How does an antibody hold a helical surface where acids and bases crowd around a small hydrophobic patch? Every charge it covers must give up some water, and needs a suitable partner in return. Our target, a bAvd-like domain-containing protein from Eubacteriales, poses this problem. Nothing here is measured: the structures and outcomes are all predictions.

The target sequence is: MQQEKFKVIGYIRNLINNVDKNLENFPKKDIEIKNRIRNSSYDLLELAYEANTTEDDGIKISIINKCIAKAKIIDFLVNLSYEKQIINNKRYIKFGESIDEIIKYLVGWKKSIKNQ

We start from this antibody Fv: VH: DVQLQESGPSLVKPSQTLSLTCSVTGDSISSKLISWIRKFPGNRLEYMGFVYRGRLIYYNPSLKSRISITRDTSKNQYYLDLNSVTTEDTATYYCANKISAYWGQGTLVTVSA VL: DIVLTQSPATLSVTPGNSVSLSCRASQSVDNWFHWYQQKSHESPRLLIKYASVRESGIPSRFSGSGSGTDFTLSINSVETEDFGMYFCQQTDQDPYTFGGGTKLEIK

Predicted starting complex, target first:
């Protein structure tokens, strides 16, 4: 439980740093994709903190589900960036792995609450 | 926790196709990128290729004419085919996930007449 | 192809002492650079990714530094379980390549 939430917050913070470092060169016509990735990664961190500070398990699980949905939209936008040839293979894989880790620990956090 | 296990023949004749299977159990997120790496006698490592999410495939250019990496998602298995082998293909073959974070135990394949 | 040159080829150390292993790339690989450990009769495992990021579960006595062409793996206070082979790898340019390895052995 606590181990999962500490890991997910760390992975989300790493995603934000990776977005800052590795999504610098979007074409002007596609800049909204970049902005949505960045802003969605901020929203994801905010939701994770909100879930962490929420005491009611039902509400906490609902917020974690919103975190999972936000992570999935980030993954879609990264895939779209790859399909448009904005990001290369190695960056596509790096982002995909980062998002996969985040989803893994969010699902684990939700399961730990349900199994109580 | 992911577990990887290589399987296939330990002896292959020159000019034949080497076919190996990587069986993956555990976390399906970890199995989205599966690599094949081989270690030659003398401790030299060669990255052979990977498949990512079943659609992005990378092959080492030195192997590109001979190598095929495929998967069966229903069995959670990944396959390496290396055509037209020679004795220089004798090596221990590994599969791995997450770029190369967790490796299988490896399987020695000897190419000999 | 990018050649990775590891030095020294063999490094003898008394447990409790600290060591540094070097890997030099023939051209810049930025931070697309990784370190692996292979103990005797075991499979390799990832220690450090992207030059300096420790993989989950790797003891804090392992650290990586460098960028571009010169990379260092540091092991602070070597333990008996640390002896074995160490390999560097670059994934910046095709083909991905490994160094020839450094053997860390007991003095």
């Amino acid at each position: 439980m606590q181990q999962e939430k500490f890991k997910v917050i760390g992975y989300i913070r790493n995603l934000i740093n990776n977005v800052d470092k590795n999504l610098e060169n979007f074409p002007k016509k596609d800049i909204e994709i970049k902005n949505r990735i960045r802003n969605s990664s901020y929203d994801l961190l905010e939701l994770a903190y909100e879930a962490n500070t929420t005491e009611d398990d039902g509400i906490k699980i609902s917020i974690i589900n919103k975190c999972i949905a936000k992570a999935k939209i980030i993954d879609f936008l990264v895939n779209l960036s790859y399909e448009k040839q904005i990001i290369n293979n190695k960056r596509y894989i790096k982002f995909g792995e980062s998002i996969d880790e985040i989803i893994k620990y969010l699902v684990g956090w939700k399961k730990s609450i349900k199994n109580q | 926790d992911v577990q990887l296990q290589e399987s296939g023949p330990s002896l292959v004749k020159p000019s034949q196709t080497l076919s190996l299977t990587c069986s993956v159990t555990g976390d399906s997120i970890s199995s989205k990128l599966i690599s094949w790496i081989r270690k030659f006698p003398g401790n030299r490592l060669e990255y052979m290729g990977f498949v990512y999410r079943g659609r992005l495939i990378y092959y080492n250019p030195s192997l590109k004419s001979r190598i095929s990496i495929t998967r069966d998602t229903s069995k959670n298995q990944y396959y390496l085919d290396l055509n037209s082998v020679t004795t220089e293909d004798t090596a221990t073959y590994y599969c791995a996930n997450k770029i190369s974070a967790y490796w299988g135990q490896g399987t020695l394949v000897t190419v000999s007449a | 192809d990018i050649v990775l040159t590891q030095s020294p080829a063999t490094l003898s150390v008394t447990p409790g002492n600290s060591v540094s292993l070097s890997c030099r790339a023939s051209q810049s690989v930025d931070n697309w650079f990784h370190w692996y450990q292979q103990k005797s009769h075991e499979s390799p495992r990832l220690l450090i990714k992207y030059a300096s990021v420790r993989e989950s579960g790797i003891p804090s006595r392992f650290s990586g530094s460098g960028s571009g062409t010169d990379f260092t793996l540091s092991i602070n206070s070597v333990e008996t379980e640390d002896f074995g082979m160490y390999f560097c790898q670059q994934t910046d340019q095709d083909p991905y390549t490994f160094g020839g390895g450094t053997k860390l052995e007991i003095k």

Numbering runs sequentially along each chain. At the outset, heavy-chain L33, F50, Y52 and L56 gather around target I93. Heavy-chain K32, R53 and K98 pair with target acids, while the light chain faces target K90, R91 and K94. This design is the current lead, and each mutant is made from, and compared with, the lead of the moment.

We begin with S to R at heavy-chain position 31 and W to F at light-chain position 32. Predicted affinity is essentially unchanged. Heavy-chain position 31 has no lasting contact either way. The smaller light-chain ring still lies against target K90 and K94 but lets go of R91. Heavy-chain R53 also loses target N79 and D100, and heavy-chain L56 loses I93, at no apparent net cost. We keep the starting design.

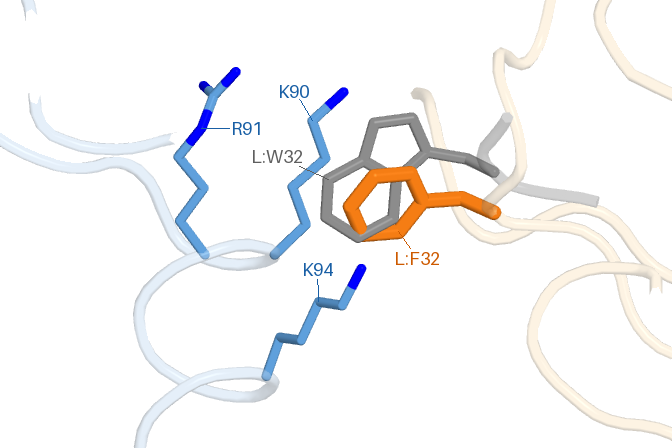
W to F at light-chain position 32 beside target K90, R91 and K94, with the old side chain gray, the new one orange and target residues blue. In every panel, a dashed line is a polar contact in that particular model; only those that persist from model to model count as bonds in the text.

Next come four heavy-chain replacements: F to L at position 50, R to Y at 53, R to L at 55 and K to G at 98. Predicted affinity falls sharply, and the complex cannot be modelled reliably. In the lead, F50 covers target I93, R53 pairs with target D75 and D100, K98 pairs with target E101, and R55 only grazes the surface. Removing three positive charges opposite an acidic region is a plausible cause, though we cannot separate the replacements.

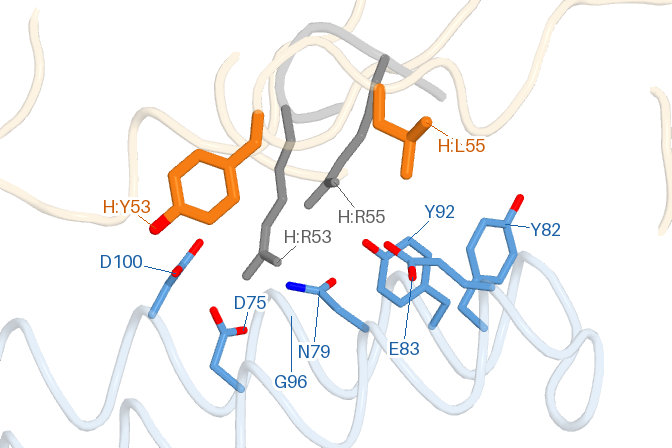
R to Y at heavy-chain position 53 and R to L at 55, with target D75, N79, E83 and D100 among the residues drawn.

Now take W to F at light-chain position 32 alone. Predicted affinity holds steady, and the lead stays. Again the ring keeps target K90 and K94 and gives up R91. Phenylalanine seems large enough to cover the hydrocarbon stems of those lysines.

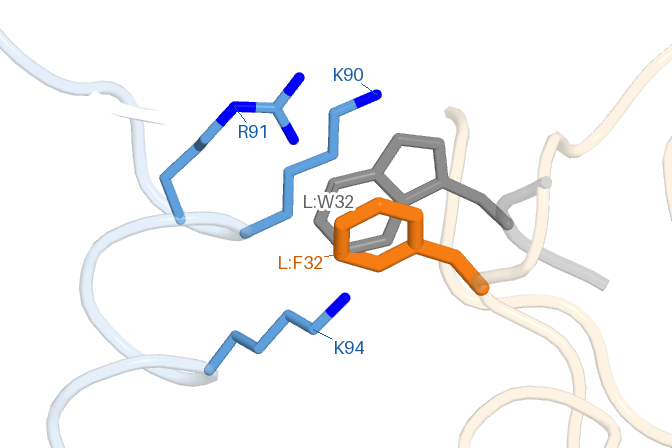
W to F at light-chain position 32, shown with target K90, R91 and K94.

The next mutant combines S to R at heavy-chain position 31 with three light-chain replacements: D to E at position 30, W to F at 32 and V to T at 53. Predicted affinity rises, and all four carry forward into a new lead. Light-chain D30 had no stable partner, but glutamate, one methylene longer, forms salt bridges with target K90 and R91. Light-chain N31 also gains a hydrogen bond to target K94. The other replacements make no new contacts, and two of them were neutral earlier. The glutamate's reach is therefore the likeliest explanation, although it is not tested alone.

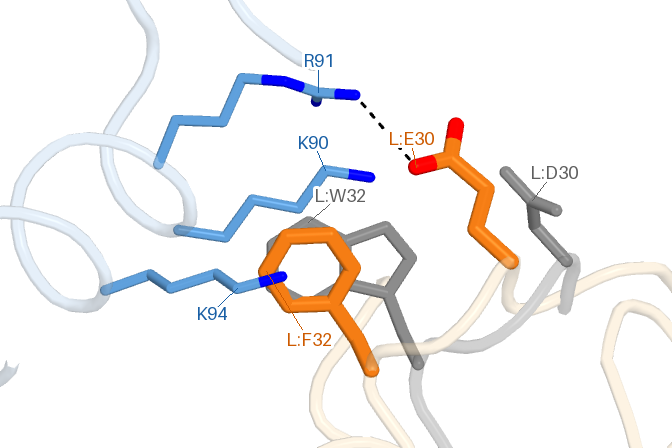
D to E at light-chain position 30 and W to F at 32, near target K90, R91 and K94.

With Y to N at heavy-chain position 52, in CDR-H2, predicted affinity falls a long way. The tyrosine lay across target Y92 and I93. Asparagine still touches Y92, and even hydrogen-bonds to it, but loses I93, and the antibody shifts on the target. This single replacement suggests that a small polar group cannot substitute for a broad ring over the hydrophobic patch.

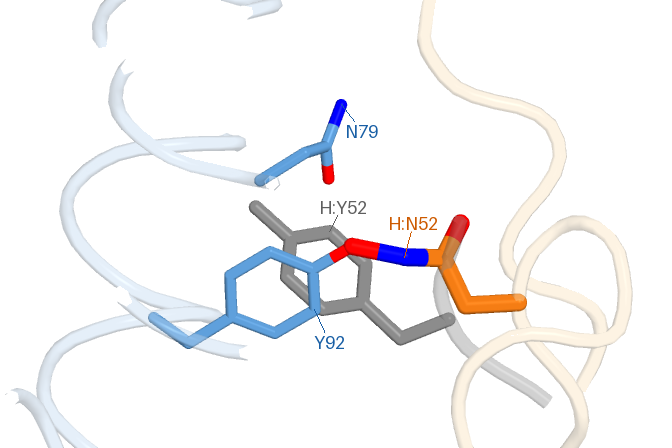
Y to N at heavy-chain position 52 with target N79 and Y92, the old binder laid onto the new pose.

Consider heavy-chain K to A at position 32, R to N at 55 and I to D at 99, together with light-chain Y to W at 50. Here predicted affinity falls. Heavy-chain K32 and R55 lose their salt bridges to target D100 and E83. Heavy-chain position 99 trades a nonpolar contact with target I93 for a negative charge near target E97 and D100. The tryptophan keeps target K94 but lacks the tyrosine's hydrogen bond to E97. Heavy-chain R31 picks up target D75 and D100, apparently too little to offset the poorer charge match.

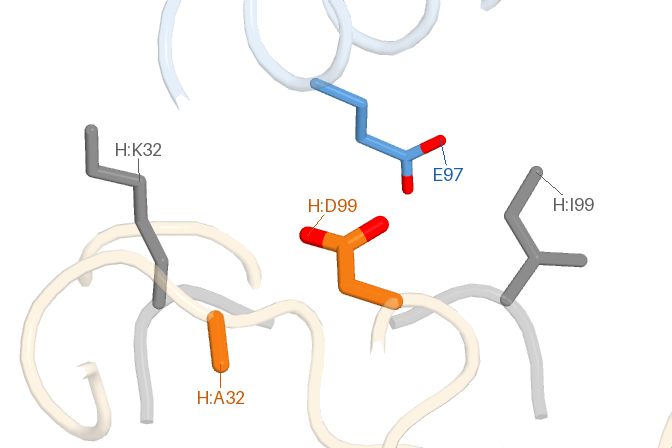
I to D at heavy-chain position 99 and K to A at 32 with target E97, the old binder laid onto the new pose.

Now we make heavy-chain L to I at position 33 and Y to D at 52, plus light-chain F to Y at 32 and Y to F at 50. Predicted affinity falls steeply, leaving no trustworthy model of the complex. Both heavy-chain residues had touched target I93, and the light-chain rings had flanked target K94. Given the asparagine result, a charged aspartate at heavy-chain position 52 is the leading suspect, but the others may contribute.

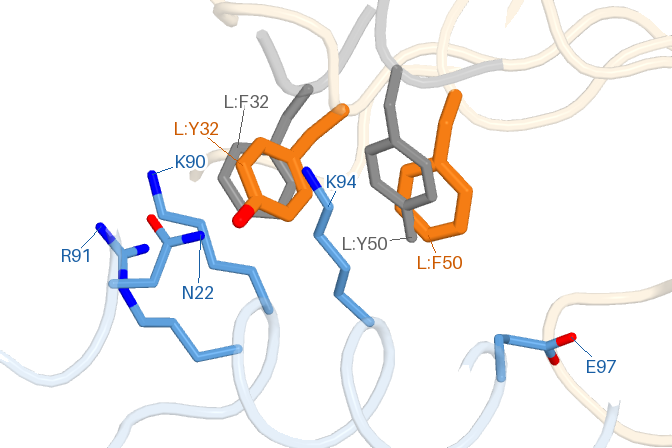
F to Y at light-chain position 32 and Y to F at 50, with target N22, K90, R91, K94 and E97.

I to V at heavy-chain position 29 leaves predicted affinity about where it was. Isoleucine touches target D100 and K104, whereas the shorter valine reaches only D100. The K104 contact appears to matter little, and the lead keeps isoleucine.

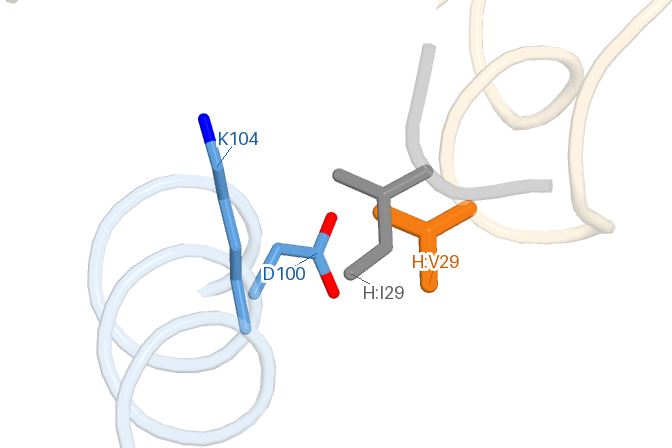
I to V at heavy-chain position 29, beside target D100 and K104.

Next we combine heavy-chain K to M at position 32 and L to K at 33 with light-chain F to P at 32 and Y to H at 50. The fall in predicted affinity is large, and the antibody's placement becomes uncertain. These replacements remove the lysine paired with target D100, put a charge where leucine met target I93, and alter both rings around target K94. Proline may also distort CDR-L1. Any of these could be responsible.

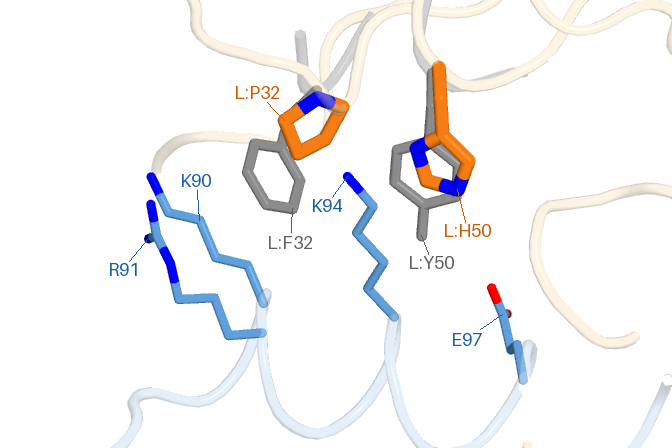
F to P at light-chain position 32 and Y to H at 50 with target K90, R91, K94 and E97, the mutant laid onto the earlier design's pose.

Another mutant carries heavy-chain K to Y at position 98, with light-chain N to Y at 31, F to T at 32 and D to Y at 92. Predicted affinity falls far, with no dependable binding geometry. In the lead, heavy-chain K98 pairs with target E101, while the three light-chain residues engage target K90 and K94 by hydrogen bonding, ring contact and charge. Tyrosine cannot supply the lost charges, nor threonine the ring, which may explain the result.

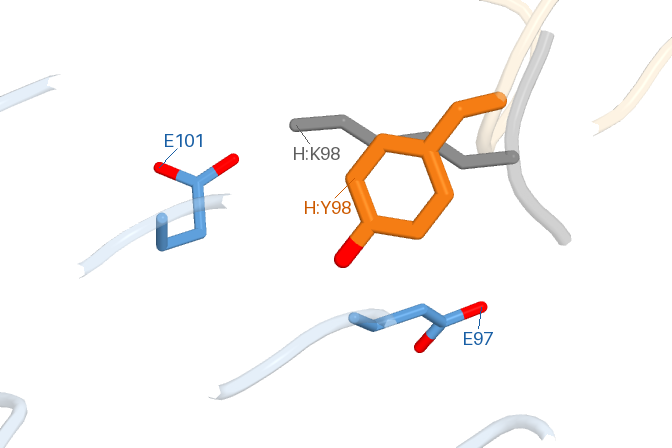
K to Y at heavy-chain position 98, shown with target E97 and E101.

With N to D at light-chain position 31, predicted affinity rises. The shape hardly changes, but a hydrogen bond to target K94 becomes salt bridges to K94 and K21. Light-chain Y50 loses its hydrogen bond to target E97, yet the added charge seems to outweigh that in this basic neighborhood. This mutant becomes the current lead.

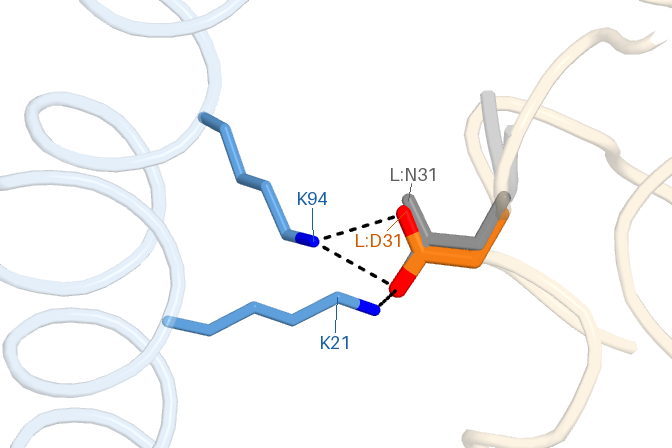
N to D at light-chain position 31, with target K21 and K94.

Then come heavy-chain F to V at position 50 and R to N at 55, with light-chain F to L at 32 and Y to N at 50. Predicted affinity falls markedly. The valine no longer reaches target I93, and neither new light-chain residue holds target K94. Heavy-chain N55 touches target Y82 and Y92 but gives up the salt bridge to E83. Losing three rings together probably leaves too little surface in contact.

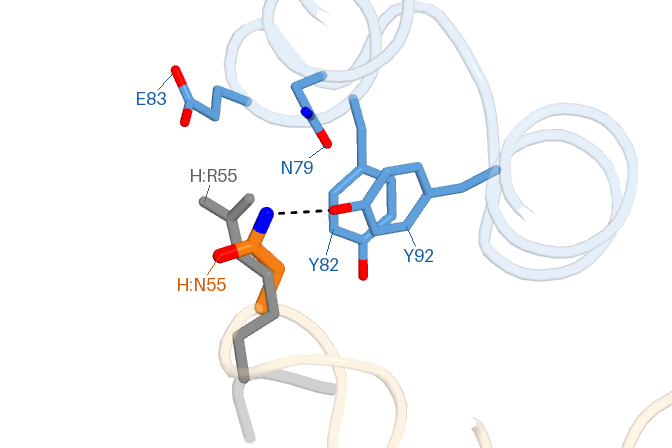
R to N at heavy-chain position 55, among target N79, Y82, E83 and Y92.

For L to M at heavy-chain position 33 with Q to S at light-chain position 93, we see a rise in predicted affinity, and both pass into the lead. Leucine sat against target I93, while methionine only brushes I93 and E97. Light-chain position 93 has no regular contact before or after. Light-chain Y50 regains its hydrogen bond to target E97, but heavy-chain R55 loses those to target N79 and Y92. The contacts do not really explain this gain.

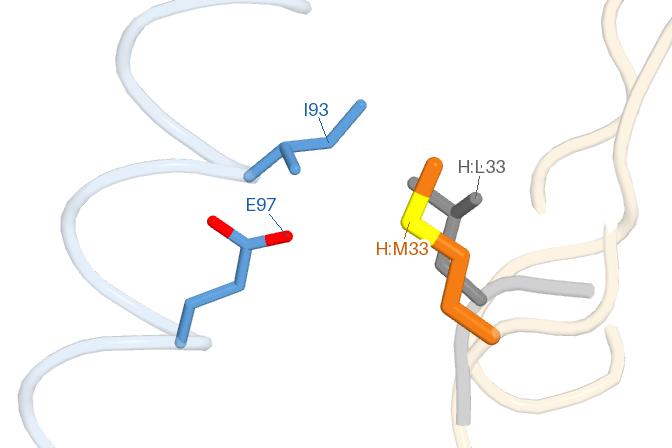
L to M at heavy-chain position 33, near target I93 and E97.

A to K at heavy-chain position 101 and T to S at light-chain position 91 make no appreciable difference to predicted affinity. The alanine had no partner, and the new lysine sits near the like charge of target K104. Threonine and serine both merely skim target K90. The lead is unchanged.

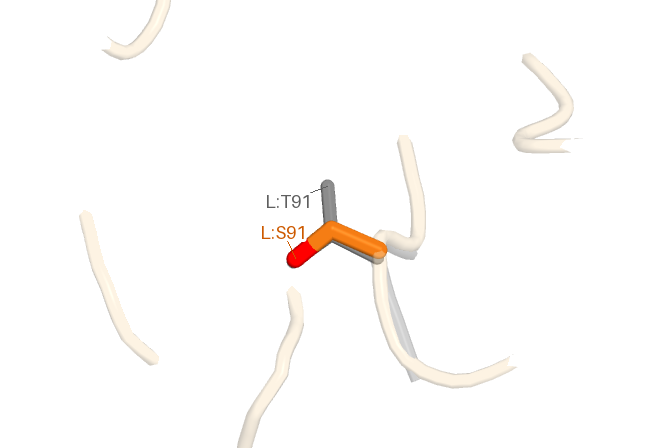
T to S at light-chain position 91, with no target residue close enough to be drawn.

Now take heavy-chain R to K at position 53, with light-chain E to D at 30, T to D at 91 and Y to W at 96. Predicted affinity falls. The lysine keeps target D75 and N79 but misses D100, although earlier mutants lost that bridge without evident harm. Light-chain D91 hardly meets target K90, and light-chain W96 improves contact with target I93. Light-chain D30 loses target K90 and R91, which fits the idea that the acid needs length here, without proving it.

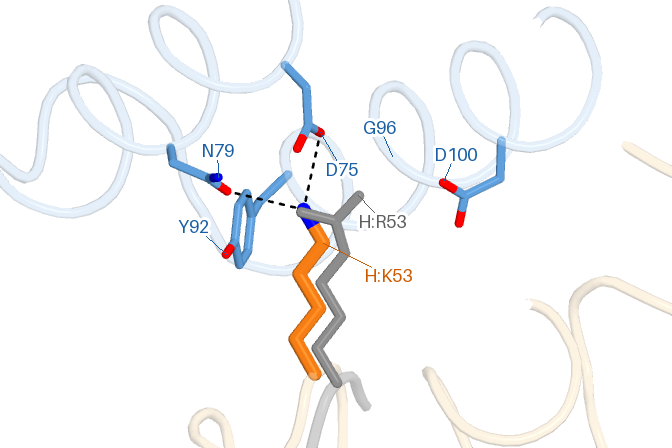
R to K at heavy-chain position 53, with target D75, N79, Y92, G96 and D100.

The best design overall is thus the lead that gained heavy-chain M33 and light-chain S93. It also carries heavy-chain R31 and light-chain E30, D31, F32 and T53. Its predicted affinity is far above the starting design's, and its interface is modelled with confidence.

Its sequence is: VH: DVQLQESGPSLVKPSQTLSLTCSVTGDSISRKMISWIRKFPGNRLEYMGFVYRGRLIYYNPSLKSRISITRDTSKNQYYLDLNSVTTEDTATYYCANKISAYWGQGTLVTVSA VL: DIVLTQSPATLSVTPGNSVSLSCRASQSVEDFFHWYQQKSHESPRLLIKYASTRESGIPSRFSGSGSGTDFTLSINSVETEDFGMYFCQQTDSDPYTFGGGTKLEIK

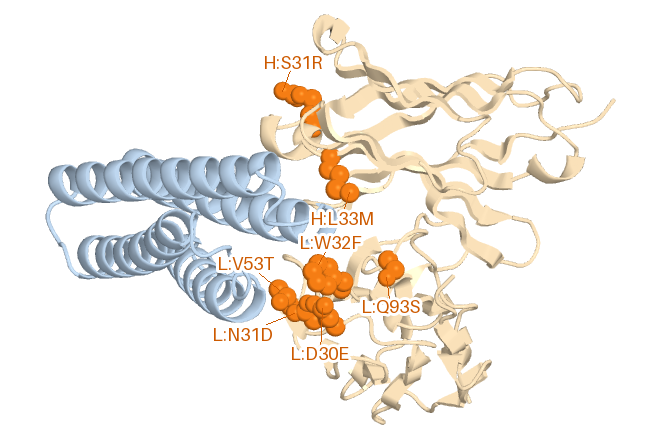
The whole final complex, with the target pale blue, the binder pale orange and side chains that differ from the start as orange spheres.

So what does this target want? The predictions favor nonpolar cover over target Y92 and I93, supplied by heavy-chain F50, L56 and, most clearly, the ring of Y52. For target K90, R91 and K94, they favor light-chain acids: aspartate at position 31, probably the longer glutamate at 30, and the retained D92. Rings at light-chain positions 32 and 50 lie along the lysine stems, and either phenylalanine or tryptophan serves at 32. Opposite target D75, E83 and D100, they favor keeping heavy-chain K32, R53 and R55 positive, with nonpolar I99 beside target E97, although that evidence comes from combined replacements. They argue against a small polar residue at heavy-chain position 52, against shedding several rings or charged partners at once, and probably against placing an acid beside target E97 and D100.